# Fitting a minibinder to a LexA DNA-binding domain

How does a small protein cover a patch of leucine, isoleucine and valine while accommodating the polar groups around it? Burying hydrocarbon is favorable, but stripping water from an amide or a charge has a cost. That is the problem posed by this site on a LexA repressor DNA-binding domain-containing protein from a Bacillota bacterium.

Target sequence: MITQIQVKILKTIKTYIEKKGYSPSLDELKKEIPLKSKEDLNGQMKSLEKLGCIKKQQSLARSIIITDQGKSLLKLLSN

Starting binder, 71 residues: DNNLNLTDEQEEILQRNIKRIRELLKQGKIEEAERELEEIKREGIGPDPKFSSFLILVVQALIVMSEEENQ

All structures here are computer-generated, and their effects on binding are predictions rather than measurements.

At the start, the binder's third helix lies across target M1, I2, Q4, V7, Q69, S72, L73, L76 and L77, while its first helix reaches target L76 and N79. Each candidate edits the binder and is compared with the current lead, initially this starting design.

## L4I/I40V/Q60K

If L4I/I40V/Q60K were built, would it beat the starting design? Most likely, yes: predicted binding improves. Binder I4 keeps the contact with target Q69, K60 lies against target M1 and I2 as glutamine does, and position 40 stays off the interface. New contacts join binder L37, V64 and M65 to target M1, T3 and K11, respectively. That suggests a closer fit, though no single edit can claim it. All three carry forward.

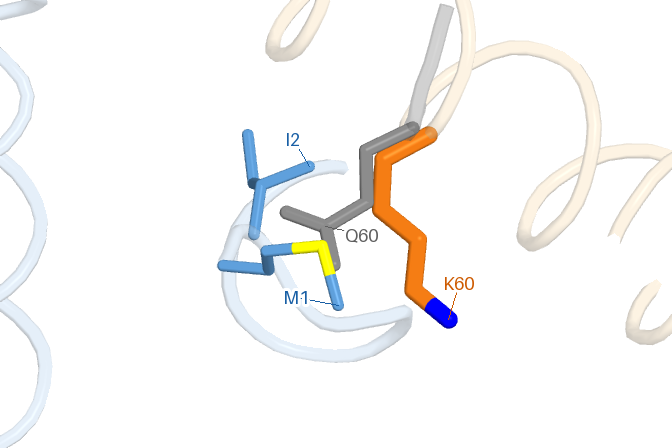
Q60K beside target M1 and I2, with the old side chain gray, the new one orange and target residues blue. These views use one predicted model apiece and draw its polar contacts as dashes; the discussion ignores those that don't recur across predictions.

## L57F/V64T

Is L57F/V64T predicted to gain affinity? No, it loses a great deal, and no reliable pose emerges. In the current lead, binder L57 nestles among target I2, C53, Q69 and L73, and V64 meets target T3 and Q4. A rigid ring may crowd the first spot, while threonine makes the second more polar.

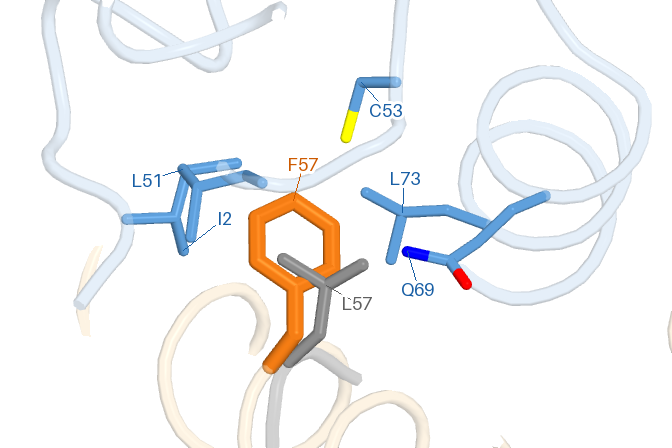
L57F, overlaid on the earlier pose, with target I2, L51, C53, Q69 and L73.

## I18A/K41V/L57W

Does I18A/K41V/L57W compromise recognition? Yes, severely in the prediction, which finds no dependable arrangement. The edits shorten binder I18 and K41, which touch target L76 and M1 respectively, and put a double ring at 57. Lost packing and crowding are both plausible.

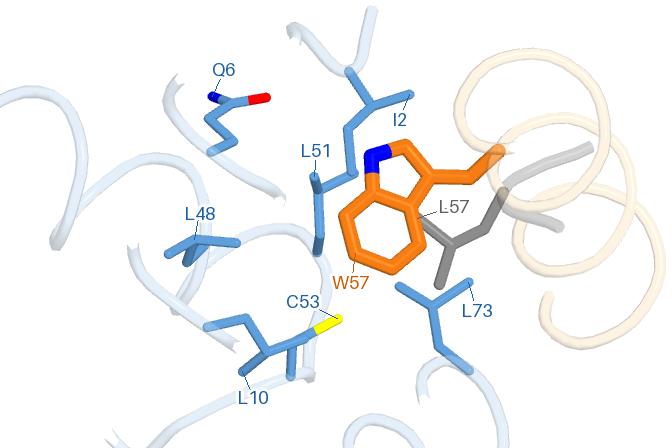
L57W with target I2, L51, C53 and L73.

## P47M/E68A

What is the verdict on P47M/E68A: help, hindrance or neither? A predicted help. Binder position 47 has no lasting target contact either way, and A68 touches target Q4 just as glutamate does. Removing a charge from the rim may make burial cheaper, but the contacts do not explain the gain. Both edits join the current lead.

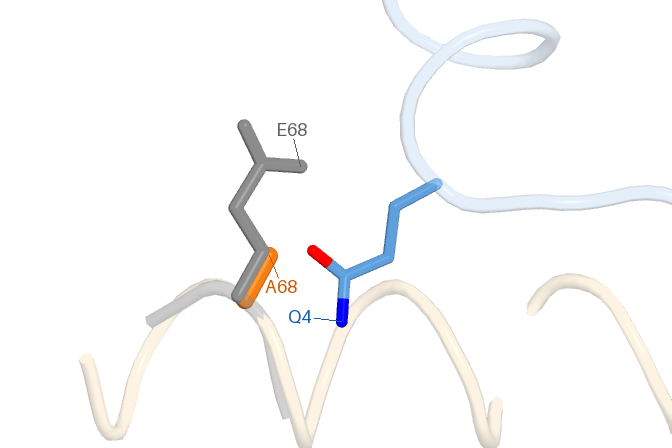
E68A beside target Q4.

## D1S/Q10E/L62M/M65V

How would D1S/Q10E/L62M/M65V change engagement with the target? It is expected to strengthen it. Binder positions 1 and 10 make no lasting contact, M62 stays on target L77, and V65 keeps target V7 and L77 while giving up K11. Binder N3 now reaches target D68, and A61 reaches target L73. Compact valine may let the helix settle closer, though its share is unknown. All four edits are kept.

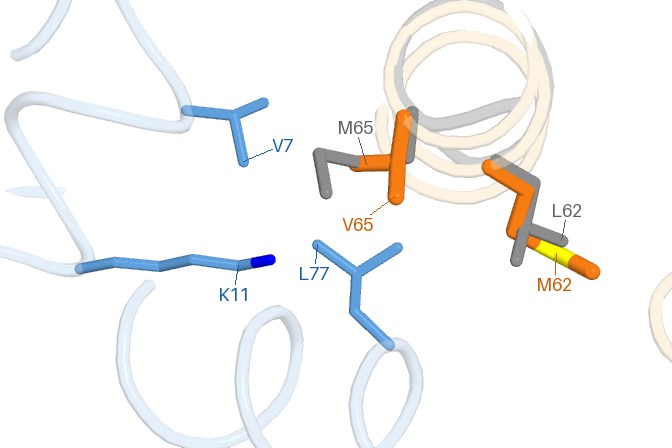
M65V and L62M with target V7, K11 and L77.

## N2M/I18H/F54R/I56F

Should N2M/I18H/F54R/I56F go into affinity maturation? No; predicted binding falls sharply, leaving no trustworthy pose. In the current lead, binder F54 covers target Q69, S72 and L76, and I18 also meets that leucine, while I56 grazes target M1 and N2 makes no stable contact. Trading the ring at 54 for a charge is a likely, but unisolated, cause.

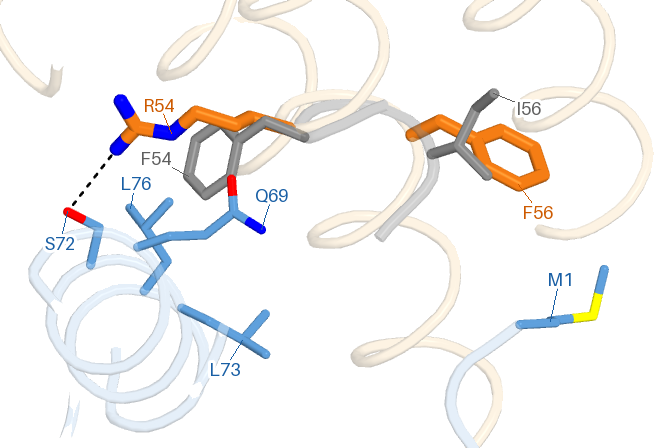
F54R and I56F with target M1, Q69, S72, L73 and L76.

## I56Y/L57Y

Would an I56Y/L57Y variant outdo the current lead? Probably not; it is predicted to fall far short, and its placement is uncertain. Binder position 56 only brushes target M1, so suspicion falls on 57, where tyrosine brings bulk and a hydroxyl to leucine's place against target I2 and L73.

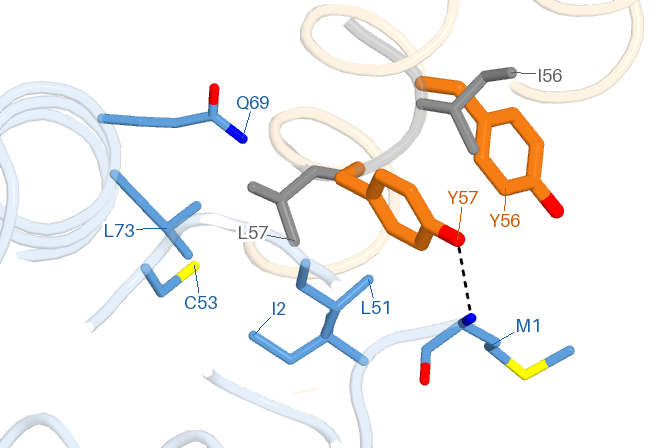
L57Y and I56Y with target M1, I2, C53, Q69 and L73.

## I18A/K41Q/I56V/K60S

Does I18A/K41Q/I56V/K60S raise affinity? No, computed affinity drops steeply. Binder positions 18, 41 and 56 all lose touch with the target, and S60 keeps target M1 but no longer reaches I2. Binder L14 picks up target L76 as F54 loses it. The shorter side chains seem to leave both ends of the nonpolar patch poorly covered.

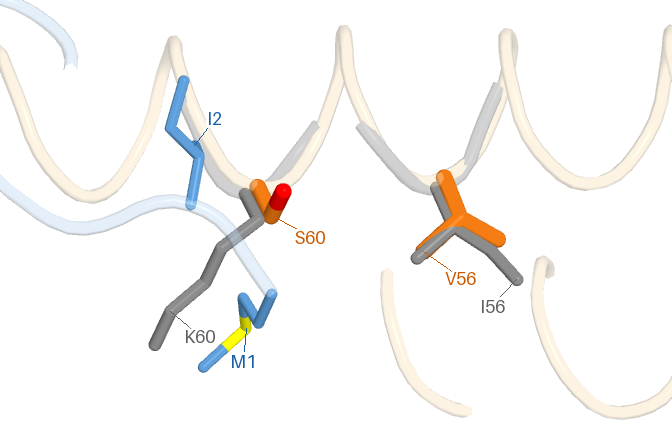
K60S and I56V with target M1 and I2.

## A61V/V64H

Is recognition impaired by A61V/V64H? Yes, heavily in the model, which cannot place the binder with confidence. Binder A61 faces target L73 and L77 with just a methyl group, so a branched replacement may push the helix away. Histidine also adds a polar ring where binder V64 meets target T3 and Q4.

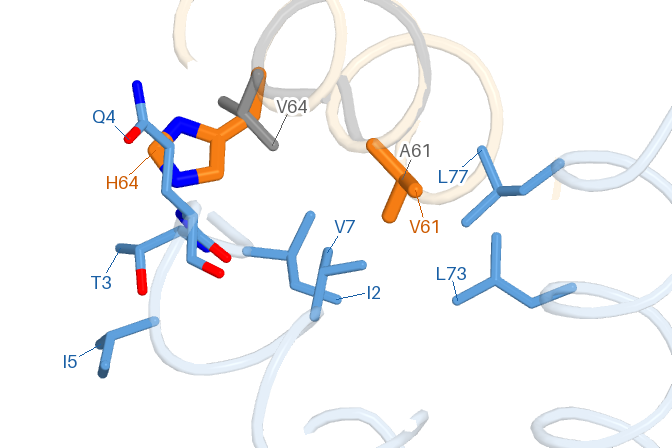
V64H and A61V, overlaid on the earlier pose, with target T3, Q4, L73 and L77.

## S1N/I45P/K60S/E67K

Does S1N/I45P/K60S/E67K help or hinder? It is a predicted hindrance. Binder N1 and K67 merely skim target D68 and Q4, respectively, and S60 again loses target I2. Binder N3 lets go of target D68, and K41 of target M1. Lysine's hydrocarbon stem at 60 may be missed, although proline at 45, away from the target, could also disturb the second helix.

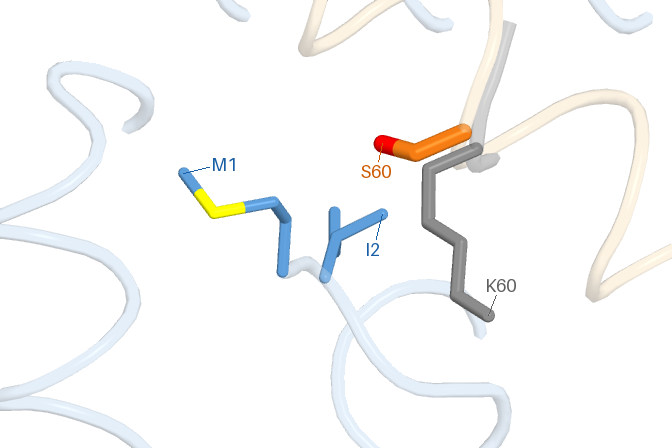
K60S beside target M1 and I2.

## N17T/L57R/A61L/V64D

What does N17T/L57R/A61L/V64D do to engagement? It greatly weakens it in the prediction, and no convincing complex forms. Binder N17 has no regular target contact, but the other edits put charges at two packing positions and enlarge the alanine facing target L73 and L77. Any of those three could be costly.

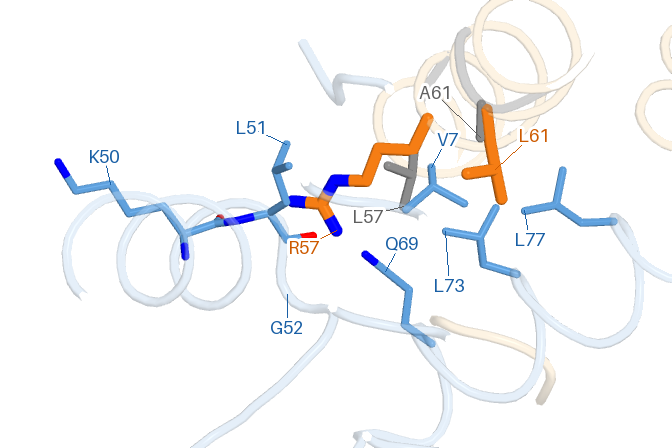
L57R and A61L, overlaid on the earlier pose, with target V7, L51, Q69, L73 and L77.

## I4M/V58T/K60R/E67R

Is I4M/V58T/K60R/E67R worth taking forward? No; it appears to undermine predicted binding badly. Binder M4, T58 and R60 keep their predecessors' partners, while R67 drifts clear of target Q4. Despite added contacts from binder L14 and F54, binder L37 and K41 lose target M1, and L57 loses target C53. Threonine at 58 sets a hydroxyl against target L73 and L76, so the same neighbors may hide poorer chemistry.

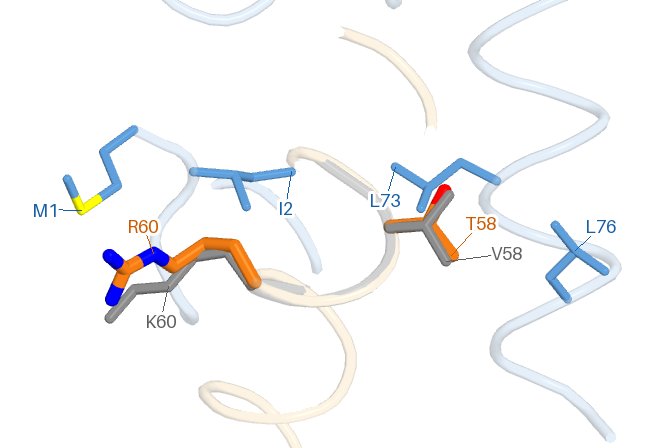
V58T and K60R with target M1, I2, L73 and L76.

## I4T/V65F/E67F

Supposing I4T/V65F/E67F were made, would it bind better? Probably not; the prediction puts it far behind. Binder T4 gives up target Q69 and only grazes target D68 and S72. Binder F65 still meets target V7 and L77, and F67 hardly reaches target Q4. The rings gain no new partners to offset the packing lost at 4, which may explain the drop.

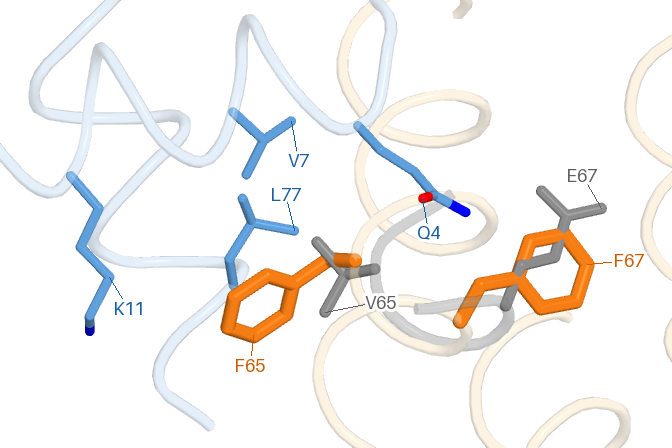
V65F and E67F with target Q4, V7, K11 and L77.

## S1N/N3L/V64A/E67K

Is S1N/N3L/V64A/E67K an affinity gain? No, it is a large predicted loss. Binder N1 finds target K75, and L3 moves from target D68 to K71 and S72. However, binder A64 keeps only target T3, and K67 leaves target Q4. Binder L14 gains target L76, but L37 and K41 release target M1, and L57 releases target C53. New contacts at the edge apparently cannot replace those lost.

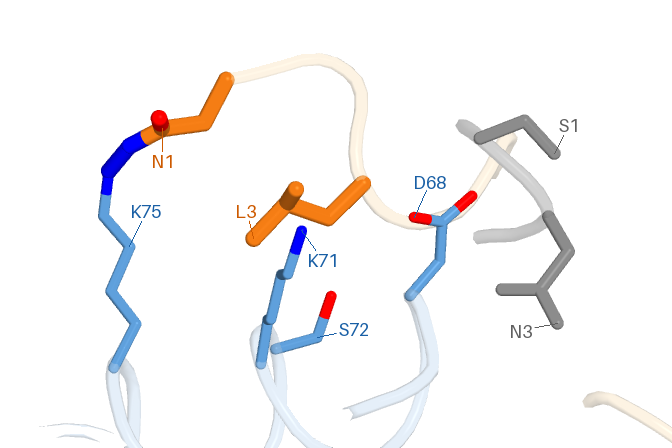
N3L and S1N, with the old binder overlaid on the new pose, beside target D68, K71, S72 and K75.

## S1D/K60F/A61I

Does recognition suffer with S1D/K60F/A61I? Yes, greatly, by prediction, and the pose is unresolved. Binder S1 has no lasting contact to lose. Phenylalanine replaces a flexible chain beside target M1 and I2, and isoleucine may overfill alanine's space against target L73 and L77.

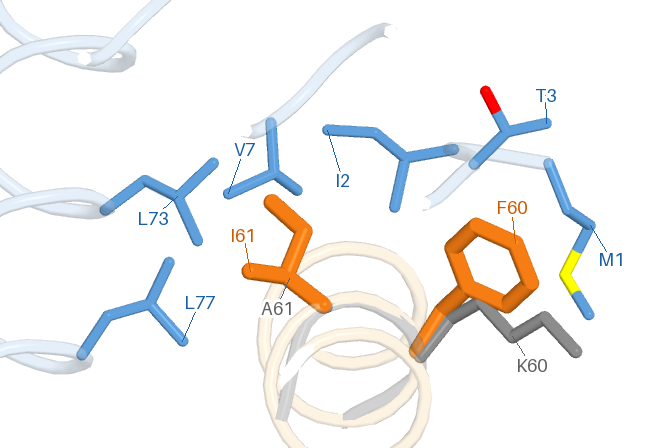
A61I and K60F, overlaid on the earlier pose, with target M1, I2, L73 and L77.

## I18H/A61G

Is I18H/A61G a help or a hindrance? Neither, really: predicted binding is about level. Binder H18 still rests on target L76 and adds a hydrogen bond to its backbone, while G61 only brushes target I2 and L77. Binder V58 loses target L73 as F54 gains it, and L14 reaches target L76. Gains and losses may cancel, and the current lead stays.

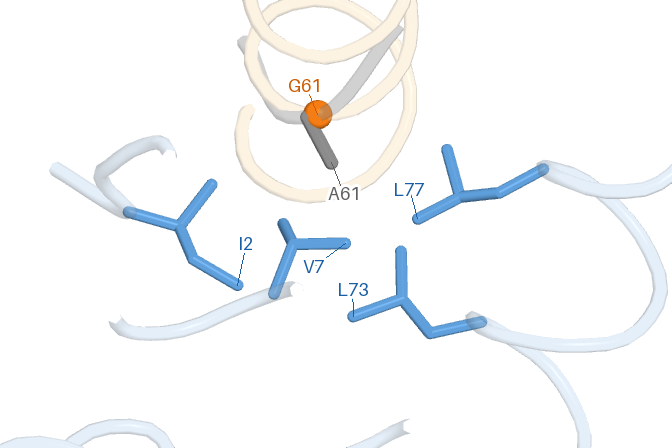
A61G with target I2, V7, L73 and L77.

## I18V/R22T/L37Y/M62L

How does I18V/R22T/L37Y/M62L affect engagement? Modelled engagement weakens. Binder V18 no longer reaches target L76, and T22 lacks arginine's hydrogen bond to the backbone of target N79. Binder Y37 scarcely touches target M1, while L62 keeps target L77. Other contacts shift both ways, but the first helix's shorter reach is a plausible cause.

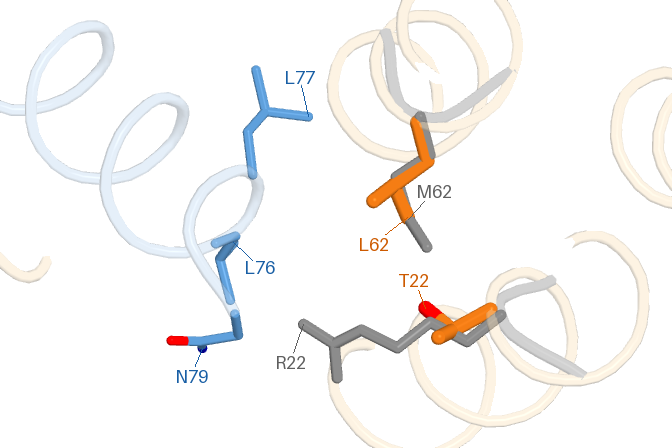
M62L and R22T with target L76, L77 and N79.

## S1T/K41V/A61L/E67K

Should S1T/K41V/A61L/E67K be pursued? No; expected binding is far poorer, with no credible pose. Binder positions 1 and 67 have little contact to lose. Valine shortens the side chain that meets target M1, and leucine at 61 again suggests crowding against target L73 and L77.

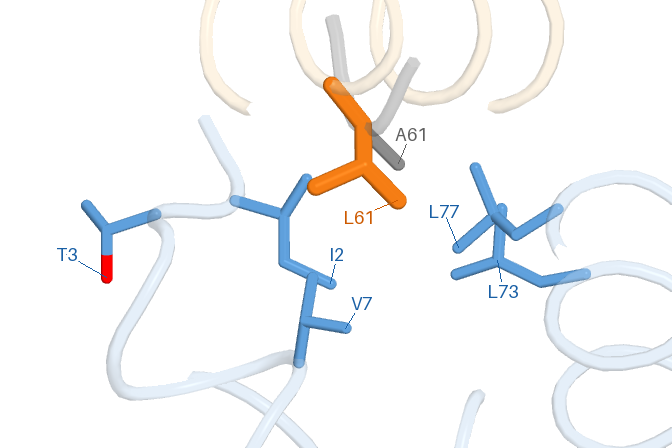
A61L with target I2, V7, L73 and L77.

## N3K/R22H/K41H/A61M

Would N3K/R22H/K41H/A61M, once built, beat the current lead? Probably not; it is predicted to trail badly and has no settled pose. Binder N3, R22 and K41 normally contact target D68, N79 and M1, respectively, so several contacts are at risk. Even flexible methionine may be too large at 61.

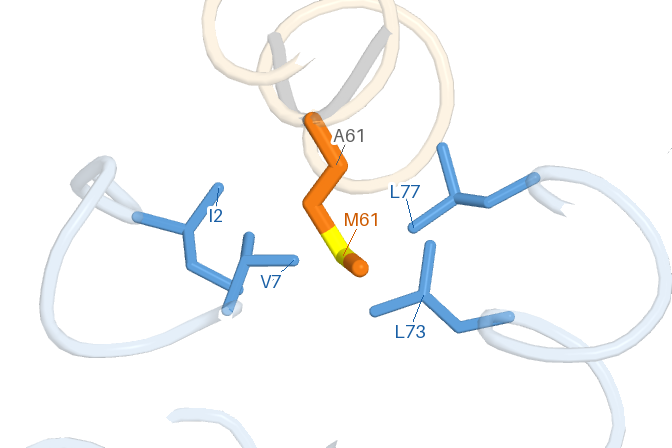
A61M, overlaid on the earlier pose, with target I2, V7, L73 and L77.

## The resulting binder

The best design combines L4I/I40V/Q60K, P47M/E68A and D1S/Q10E/L62M/M65V. It is predicted to bind far better than the start, with a confidently modelled interface.

Final sequence: SNNINLTDEEEEILQRNIKRIRELLKQGKIEEAERELEEVKREGIGMDPKFSSFLILVVKAMIVVSEAENQ

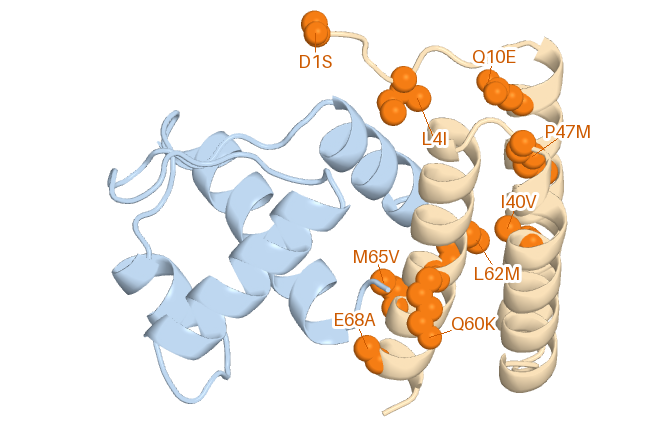
The final complex, with the target pale blue, the binder pale orange and side chains that differ from the start as orange spheres.

## What does this target want?

The predictions favor a close-fitting, nonpolar third helix. Binder F54, L57, V58, A61, M62 and V65 cover the patch around target I2, V7, L73, L76 and L77. Position 57 appears to suit leucine, and 61 needs to stay tiny: every candidate with a ring or arginine at 57, or anything larger than alanine at 61, loses its reliable pose. Because edits always come in groups, these preferences remain inferences.

Around that core, the predictions favor binder I4 against target Q69, V64 and A68 against target Q4, and L37, K41 and K60 around target M1, with K60 also reaching target I2. Binder position 18 seems to need enough length to reach target L76, as isoleucine and histidine can, and R22 supplies a hydrogen bond to the backbone of target N79. The changes to avoid, on these predictions, are overfilling the center, placing polar or charged groups on the leucine patch, and shortening the side chains that cover its edges.